A tryptophan, the only one in the site, sits on a helical surface of the RNA polymerase subunit sigma-70 from Bacteroidota, along with several phenylalanines and many acidic side chains. This surface was the target of a 63-residue minibinder.

Target sequence: MTQTEFKSCFDRWFDELRNYLTYRCGDSDLATDLVQEAYIKVWEKGLEYQGEKTKSLLYKVANEAWISQYRKRGSAEKYRMELQWTEEHNSTEDKLHYQELKERYERALARLPEKRRVVYLLSRVDHLSYPEIAQRLGLSVKAVEKRMKGALQDLRQLLDA

Starting binder: QLTPEDLEQFRIILKEAERRAKVAARTGSQTAEEIYEEFRAKYPGYPEVIFEVVRSFLRRELR

The predicted pose of the binder on its target:
């Protein structure tokens, strides 16, 4: 990734990524730190710029940085939930199919409109109920349901194409 | 291309830019461009991209 491409990624996606992390962690200062670290880590990888795939990687790295920060805070219950997700033992064939599906899924997520993506991630990654999402975003539950329905429709189309 | 040393300095500079932006936003004491110029003077010899990203960040934080 060139210096020009890196700056372009920063200019294009910094605000939406920070907004997502602010909603996730409830702390805009921490969210800013996590986004900055994510950009540095993606730059450090030396990967080629790949458009929406690079955006997916930024979201992935930022989420991983949040999980790491969360573990350092010593919240055993939240940490245990994350470990249970990662301790699944799969065959090599299952891992290859999972990686391919995961990459397609992450690319599809990066193509969602921001408002739909945020609701989807808070529900499926952070496991918030629709009332909790509504409270955190300052929306009605009906508005959350509408955004989630749109997100699922978008993902179905992107993953079937 | 950034070296590991450049990347470590980038982390330090971004953290300081965040701190400076918070103070300036509260007090109105400096513009984004004034802080950016101070950073260029304070941290000579680093790749231009570091300072271009810092400038973009400061402009966002200080409108």
């Amino acid at each position: 990734m060139t210096q020009t491409e890196f700056k372009s990624c920063f200019d294009r996606w910094f605000d939406e990524l920070r907004n997502y992390l602010t909603y996730r962690c409830g702390d805009s200062d921490l969210a800013t730190d996590l986004v900055q670290e994510a950009y540095i880590k993606v730059w450090e990888k030396g990967l080629e710029y790949q458009g929406e795939k690079t955006k997916s990687l930024l979201y992935k790295v930022a989420n991983e940085a949040w999980i790491s920060q969360y573990r350092k805070r010593g919240s055993a219950e939240k940490y245990r939930m994350e470990l249970q997700w990662t301790e699944e033992h799969n065959s090599t064939e299952d891992k290859l199919h999972y990686q391919e599906l995961k990459e397609r899924y992450e690319r599809a997520l990066a193509r969602l409109p921001e408002k739909r993506r945020v609701v989807y991630l808070l529900s499926r990654v952070d496991h918030l109920s629709y009332p909790e999402i509504a409270q955190r975003l300052g929306l009605s539950v009906k508005a959350v349901e509408k955004r989630m329905k749109g997100a699922l429709q978008d993902l179905r189309q992107l993953l079937d194409a | 291309q950034l070296t590991p040393e450049d990347l470590e300095q980038f982390r330090i500079i971004l953290k300081e830019a965040e701190r400076r932006a918070k103070v300036a936003a509260r007090t109105g004491s400096q513009t984004a461009e004034e802080i950016y110029e101070e950073f260029r003077a304070k941290y000579p010899g680093y790749p231009e991209v570091i300072f271009e990203v810092v400038r973009s960040f400061l402009r966002r934080e200080l409108r």

All structures here were computed, and each change in binding reflects how a prediction model rated the variant's interface, with nothing measured.

The starting binder lay with its first and third helices against the target. Each round mutated the reference, meaning the best design so far, which was replaced only when a variant ranked better.

## Round 1: Leu2 and Leu14

Leu2→Phe with Leu14→Phe ranked about level with the reference. In the binder's opening loop, Phe2 kept leucine's contact with target Trp43 and added Gln3 and Phe6. In helix 1, the new Phe14 traded target Ile40 for the target's Phe10 and Phe14. Contacts also shifted elsewhere, and the extra aromatic packing brought no net gain.

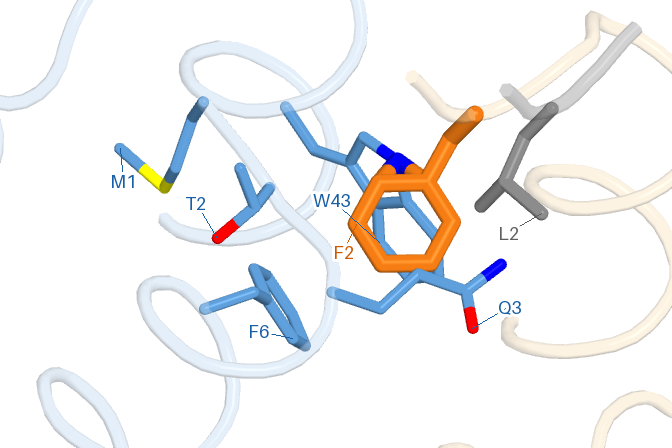
Leu2→Phe beside target Gln3, Phe6 and Trp43, with the old side chain gray, the new one orange and target residues blue. These views use one predicted model apiece and draw its polar contacts as dashes; the text counts only contacts that most of the models share.

## Round 2: Leu14 and Ser56

Leu14→Asn and Ser56→Asn together ranked worse, and the binder could not be placed reliably. Leu14 had rested on target Gln36 and Ile40, while Ser56, in helix 3, had touched target Phe10 and hydrogen-bonded to Asp11. A polar amide may suit the greasy surroundings of position 14 poorly, though either mutation could have been responsible.

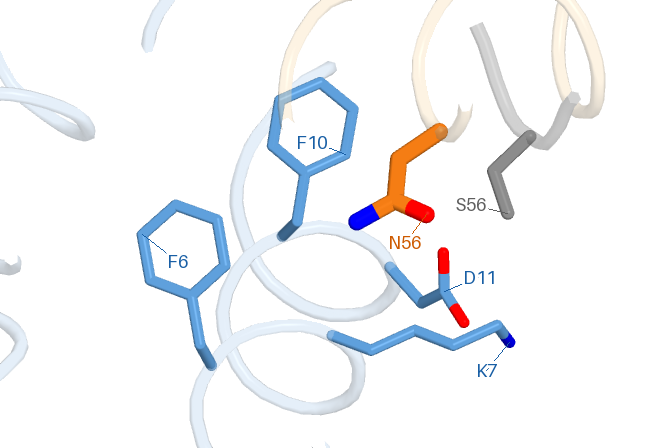
Ser56→Asn near target Phe6, Lys7, Phe10 and Asp11.

## Round 3: Leu14 and Ile50

Pairing Leu14→Phe with Ile50→Leu left the ranking essentially unchanged. The new ring reached target Phe10, Phe14, Thr32 and Gln36, while Leu50 in helix 3 only grazed target Phe6. The binder's Phe10 and Phe57 each lost some packing, which may have offset the gain.

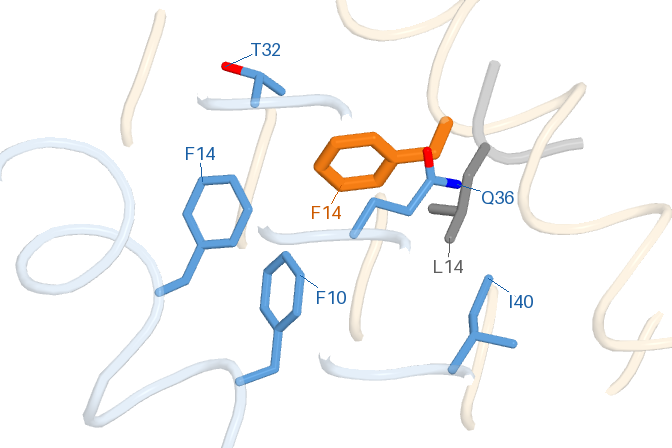
Leu14→Phe among target Phe10, Phe14, Thr32, Gln36 and Ile40.

## Round 4: Leu14 and Phe57

The variant carrying Leu14→Ile and Phe57→Leu ranked worse and had no dependable binding geometry. Phe57, in helix 3, had covered target Phe10, Phe14 and Thr32. Both replacements were still hydrophobic, suggesting that size or shape mattered at one or both positions.

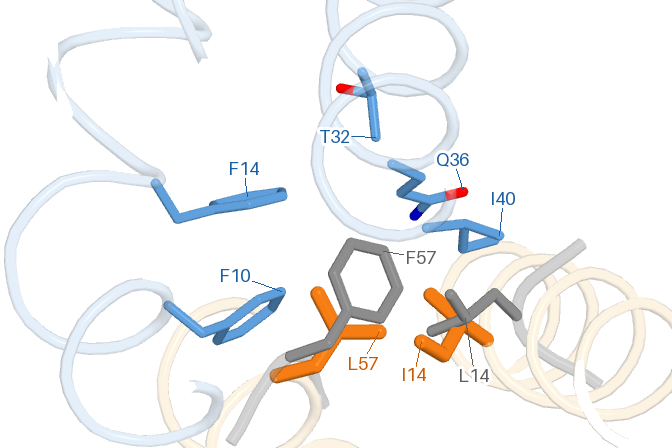
Phe57→Leu and Leu14→Ile with target Phe10, Phe14, Thr32, Gln36 and Ile40.

## Round 5: Arg11 and Arg60

With Arg11→Val and Arg60→Tyr, the design ranked worse, and its placement became uncertain. Arg11 in helix 1 had formed salt bridges with target Glu37 and Glu44, and Arg60 in helix 3 with Asp11 and Asp15. Neutral side chains cannot make these charge pairs, a likely cost on so acidic a surface.

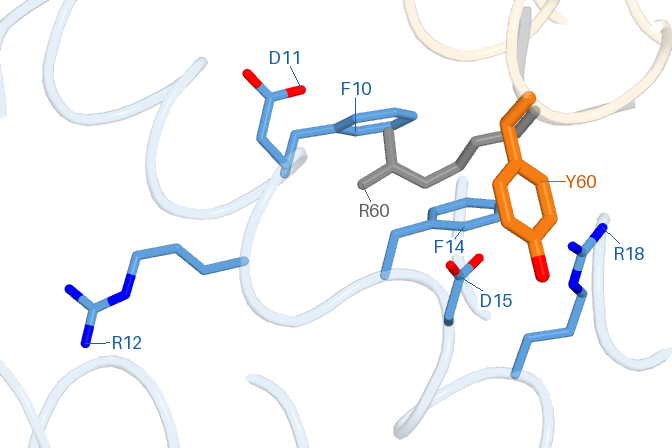
Arg60→Tyr, laid onto the earlier design's pose, near target Asp11, Asp15 and Arg18.

## Round 6: Leu14 and Gln30

Leu14→Phe combined with Gln30→Glu ranked better and became the reference. The ring lay against target Phe10 and Gln36, and the binder's own Phe10 picked up the Ile40 contact that leucine had held. Loop residue 30 made no lasting target contact in either form. Since Phe14 had twice tied with other partners, the gain belonged to the pair, and the contacts did not fully explain it.

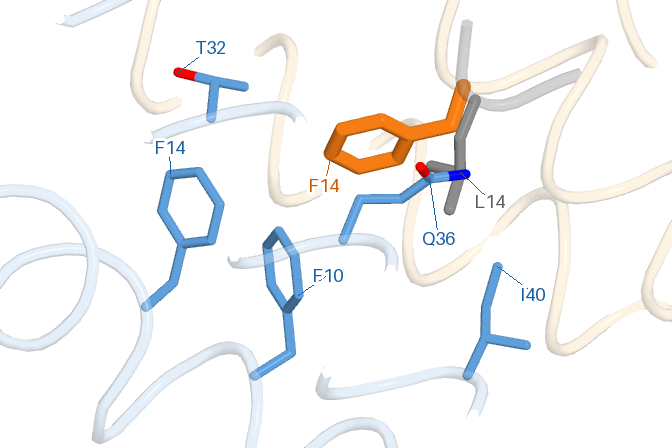
Leu14→Phe facing target Phe10, Phe14, Thr32, Gln36 and Ile40.

## Round 7: Phe14 and Glu18

Phe14→Met plus Glu18→Ala ranked neither better nor worse. Methionine retained the packing on target Phe10 and Gln36 and added a backbone hydrogen bond to Gln36. Alanine removed a helix 1 negative charge from beside target Asp29 and Asp33, but the salt bridge from binder Lys15 to Asp33 disappeared. Gains and losses may have cancelled.

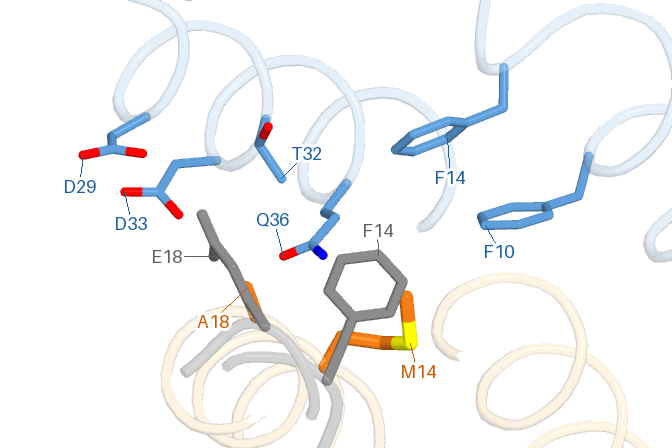
Phe14→Met and Glu18→Ala near target Phe10, Asp29, Thr32, Asp33 and Gln36.

## Round 8: Leu2 and Phe57

After Leu2→Lys and Phe57→Asp, the design ranked far worse, with no trustworthy pose. Charges had replaced both the leucine on target Trp43 and the ring on target Phe10 and Phe14. Burying a charge against aromatic rings costs it its surrounding water, which plausibly explained the drop.

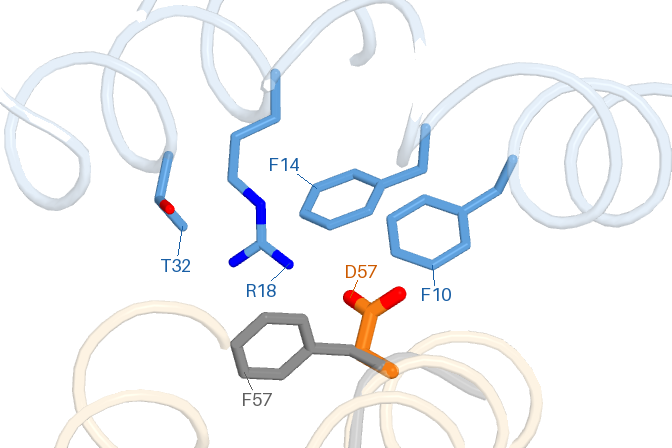
Phe57→Asp, laid onto the earlier design's pose, beside target Phe10, Phe14, Arg18 and Thr32.

## Round 9: Glu18 and Tyr46

Glu18→Ala and Tyr46→Leu gave a variant that ranked better, and both were kept. Alanine only brushed target Thr32, but it no longer pressed a like charge toward Asp29 and Asp33. Loop residue 46 had no regular target contact before or after. Relief of repulsion was a reasonable explanation, although alanine was never tested alone.

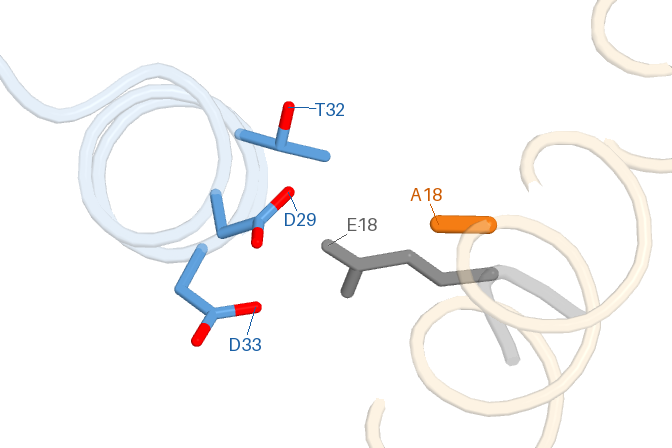
Glu18→Ala next to target Asp29, Thr32 and Asp33.

## Round 10: Gln1 and Phe14

Gln1→Met alongside Phe14→Glu ranked worse. The terminal residue just skimmed target Gln3 either way. In this reference the binder's Phe14 spanned target Phe10, Phe14, Thr32 and Gln36, whereas glutamate held only Gln36. Uncovering the aromatic patch was the likelier cause.

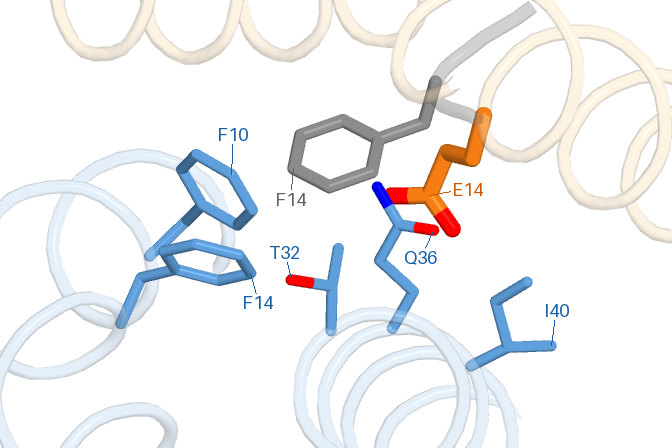
Phe14→Glu with target Phe10, Phe14, Thr32, Gln36 and Ile40.

## Round 11: Arg11 and Glu61

The combination of Arg11→Tyr and Glu61→Pro ranked far worse and left the binding mode unresolved. Tyrosine could not replace the salt bridges to target Glu37 and Glu44. Proline removed Glu61's pairing with target Arg18 and may also have distorted the end of helix 3.

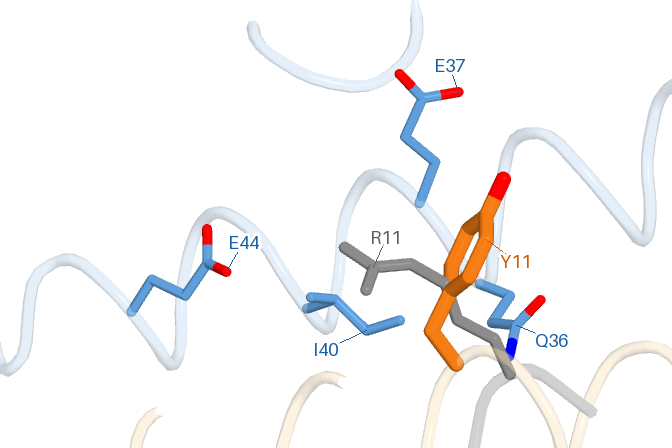
Arg11→Tyr near target Gln36, Glu37, Ile40 and Glu44.

## Round 12: Phe14 and Arg26

Phe14→Met, this time with Arg26→His, ranked worse. Residue 26, in helix 1, stayed off the interface. Methionine touched target Phe10 and Gln36 but gave up the target's Phe14 and Thr32, and the Lys15 bridge to target Asp33 vanished again. With alanine at 18 in both designs, methionine seemed a weaker substitute for the ring, a deficit that Glu18→Ala might have masked in round 7.

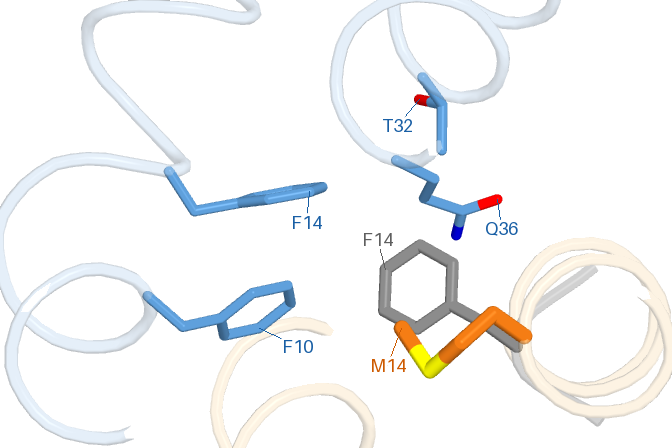
Phe14→Met against target Phe10, Phe14, Thr32 and Gln36.

## Round 13: Leu2 and Phe51

Introducing Leu2→Phe and Phe51→Leu produced a design that ranked better and took over as the reference. Phe2 again bridged target Gln3, Phe6 and Trp43, while residue 51 in helix 3 had no stable contact. The wider aromatic coverage probably helped, but the tie in round 1 suggested that any benefit depended on the rest of the binder.

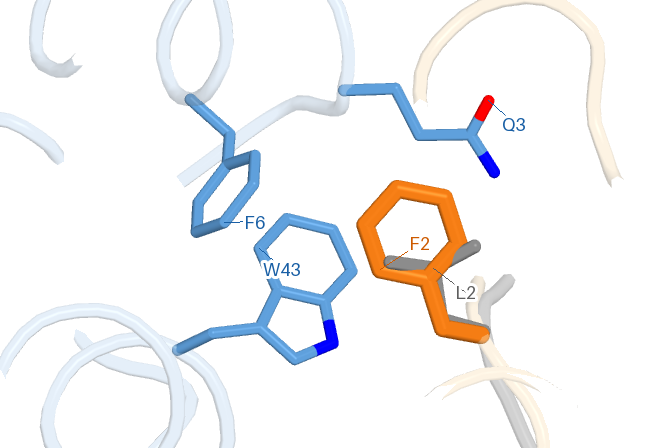
Leu2→Phe beside target Gln3, Phe6 and Trp43.

## Round 14: Phe10 and Glu61

Phe10→Ile together with Glu61→Asp ranked far worse. The binder's Phe10, in helix 1, had nestled among target Phe6, Phe10, Gln36 and Ile40. Isoleucine held none of these contacts, and the binder shifted on the target. Asp61 preserved the salt bridge to target Arg18, so the missing ring was the stronger suspect.

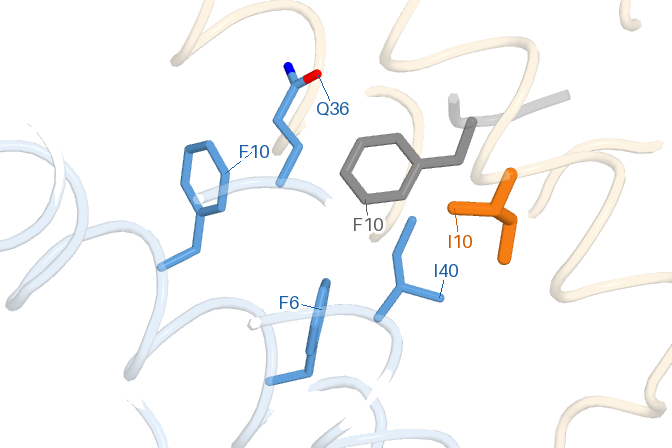
Phe10→Ile among target Phe6, Phe10, Gln36 and Ile40.

## Round 15: Val53

On its own, Val53→Ile ranked better and was carried forward. Both side chains reached from helix 3 to target Phe6, Lys7 and Phe10. With the partners unchanged, isoleucine's extra carbon presumably filled the same space more snugly.

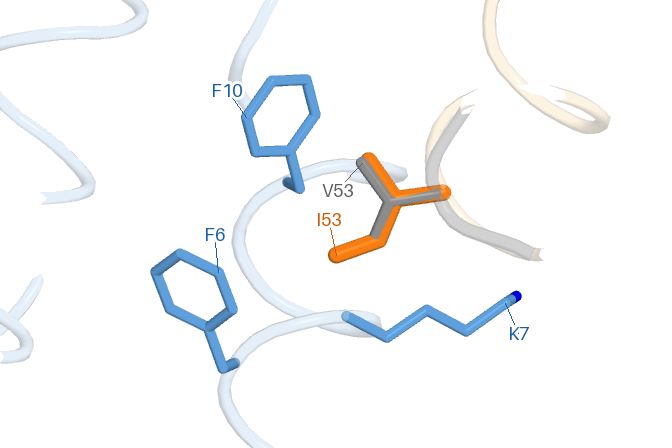
Val53→Ile against target Phe6, Lys7 and Phe10.

## Round 16: Arg19 and Pro47

Arg19→Lys with Pro47→Asp ranked better, giving a new reference. Residue 19 in helix 1 made no consistent contact either way. Where the loop's proline had not engaged the target, aspartate hydrogen-bonded to Gln3, and binder Gln1 gained a backbone hydrogen bond to the same residue. An exposed amide is a natural partner for a carboxylate.

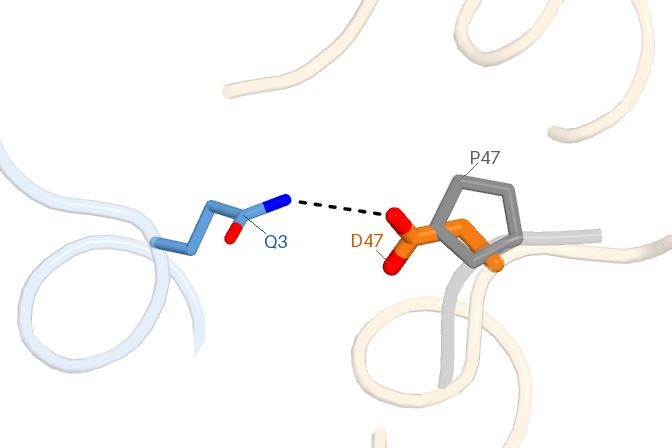
Pro47→Asp near target Gln3.

## Round 17: Asp47

The single mutation Asp47→Gly ranked worse. Glycine lost the hydrogen bond to target Gln3, supporting a role for aspartate in the previous gain, though a more flexible loop could also have contributed to this drop.

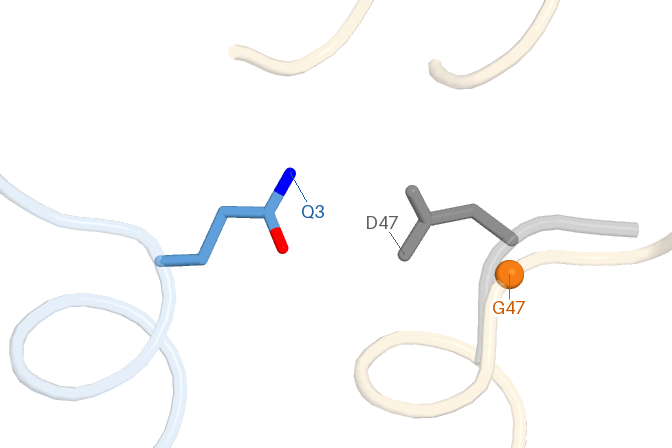
Asp47→Gly near target Gln3.

## Round 18: Phe10 and Glu61

With Phe10→Met and Glu61→Ala in place, the binder ranked far worse. Methionine still reached target Phe6 and Phe10 and kept the backbone hydrogen bond to Gln36, but no longer packed against Gln36 or Ile40. Alanine escaped the repulsion from target Asp15 at the price of the Arg18 salt bridge. Either loss could have mattered.

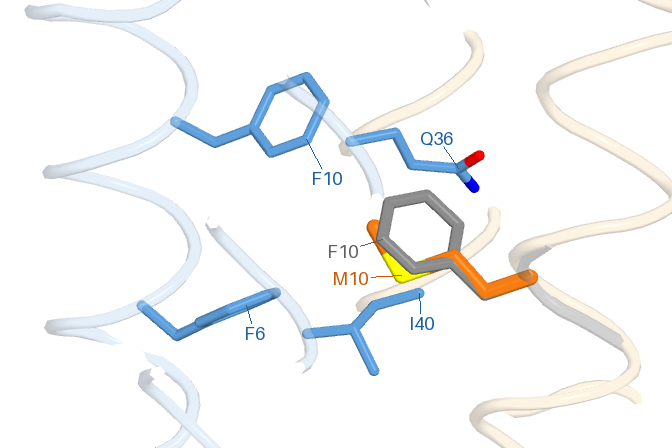
Phe10→Met with target Phe6, Phe10, Gln36 and Ile40.

## Round 19: Phe2

Phe2→Thr, made alone, ranked far worse. Threonine still touched target Trp43 and hydrogen-bonded to Gln3, but it lost the packing on Gln3 and Phe6. A small polar side chain apparently could not stand in for a large hydrophobic one here.

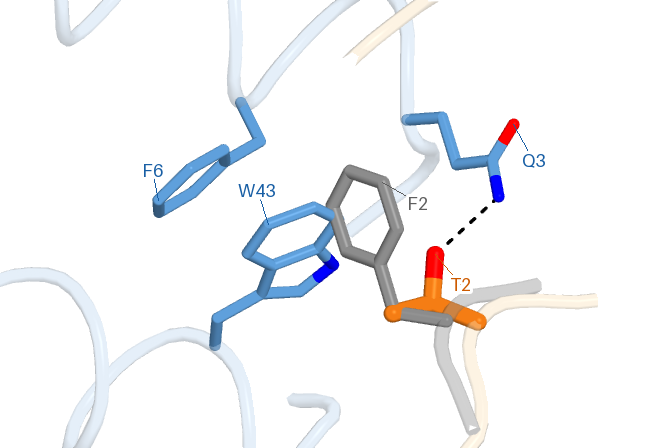
Phe2→Thr beside target Gln3, Phe6 and Trp43.

## What the predictions favor

The best design was the reference from round 16, which ranked far better than the start and had a confidently predicted interface. It carried Leu2→Phe, Leu14→Phe, Glu18→Ala, Arg19→Lys, Gln30→Glu, Tyr46→Leu, Pro47→Asp, Phe51→Leu and Val53→Ile.

Final binder: QFTPEDLEQFRIIFKEAAKRAKVAARTGSETAEEIYEEFRAKYPGLDEVILEIVRSFLRRELR

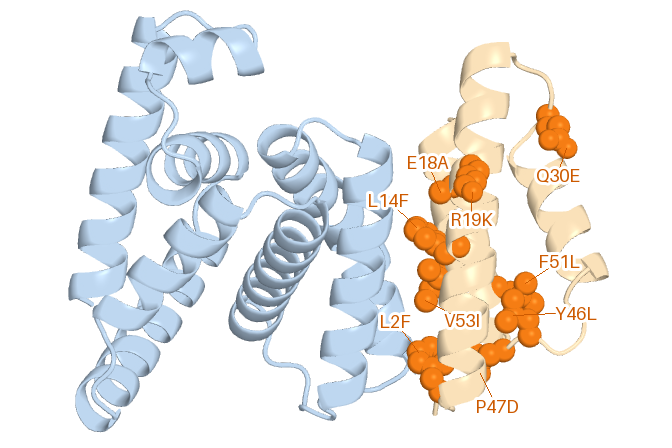
The final complex, with the target pale blue, the binder pale orange and side chains that differ from the start as orange spheres.

The predictions favored large hydrophobic side chains over the target's Phe6, Phe10, Phe14, Ile40 and Trp43. That meant phenylalanine at binder positions 2, 10, 14 and 57, with Leu7 alongside and isoleucine at 53. Single mutations supported Phe2 and Ile53 directly, while the case for the others rested on paired mutations or modelled contacts.

Around this core, the preferred designs matched the target's charges. Binder Arg11 paired with Glu37 and Glu44, Lys15 with Asp33, Lys22 with Asp29, Arg60 with Asp11 and Asp15, and Glu61 with Arg18. A hydrogen-bond acceptor at position 47 suited target Gln3, and a small neutral residue at 18 avoided crowding the target's aspartates with like charge.

For predicted binding, the changes to avoid were shrinking the core rings, putting polar or charged groups in their place, and removing the arginines that faced the target's acidic residues.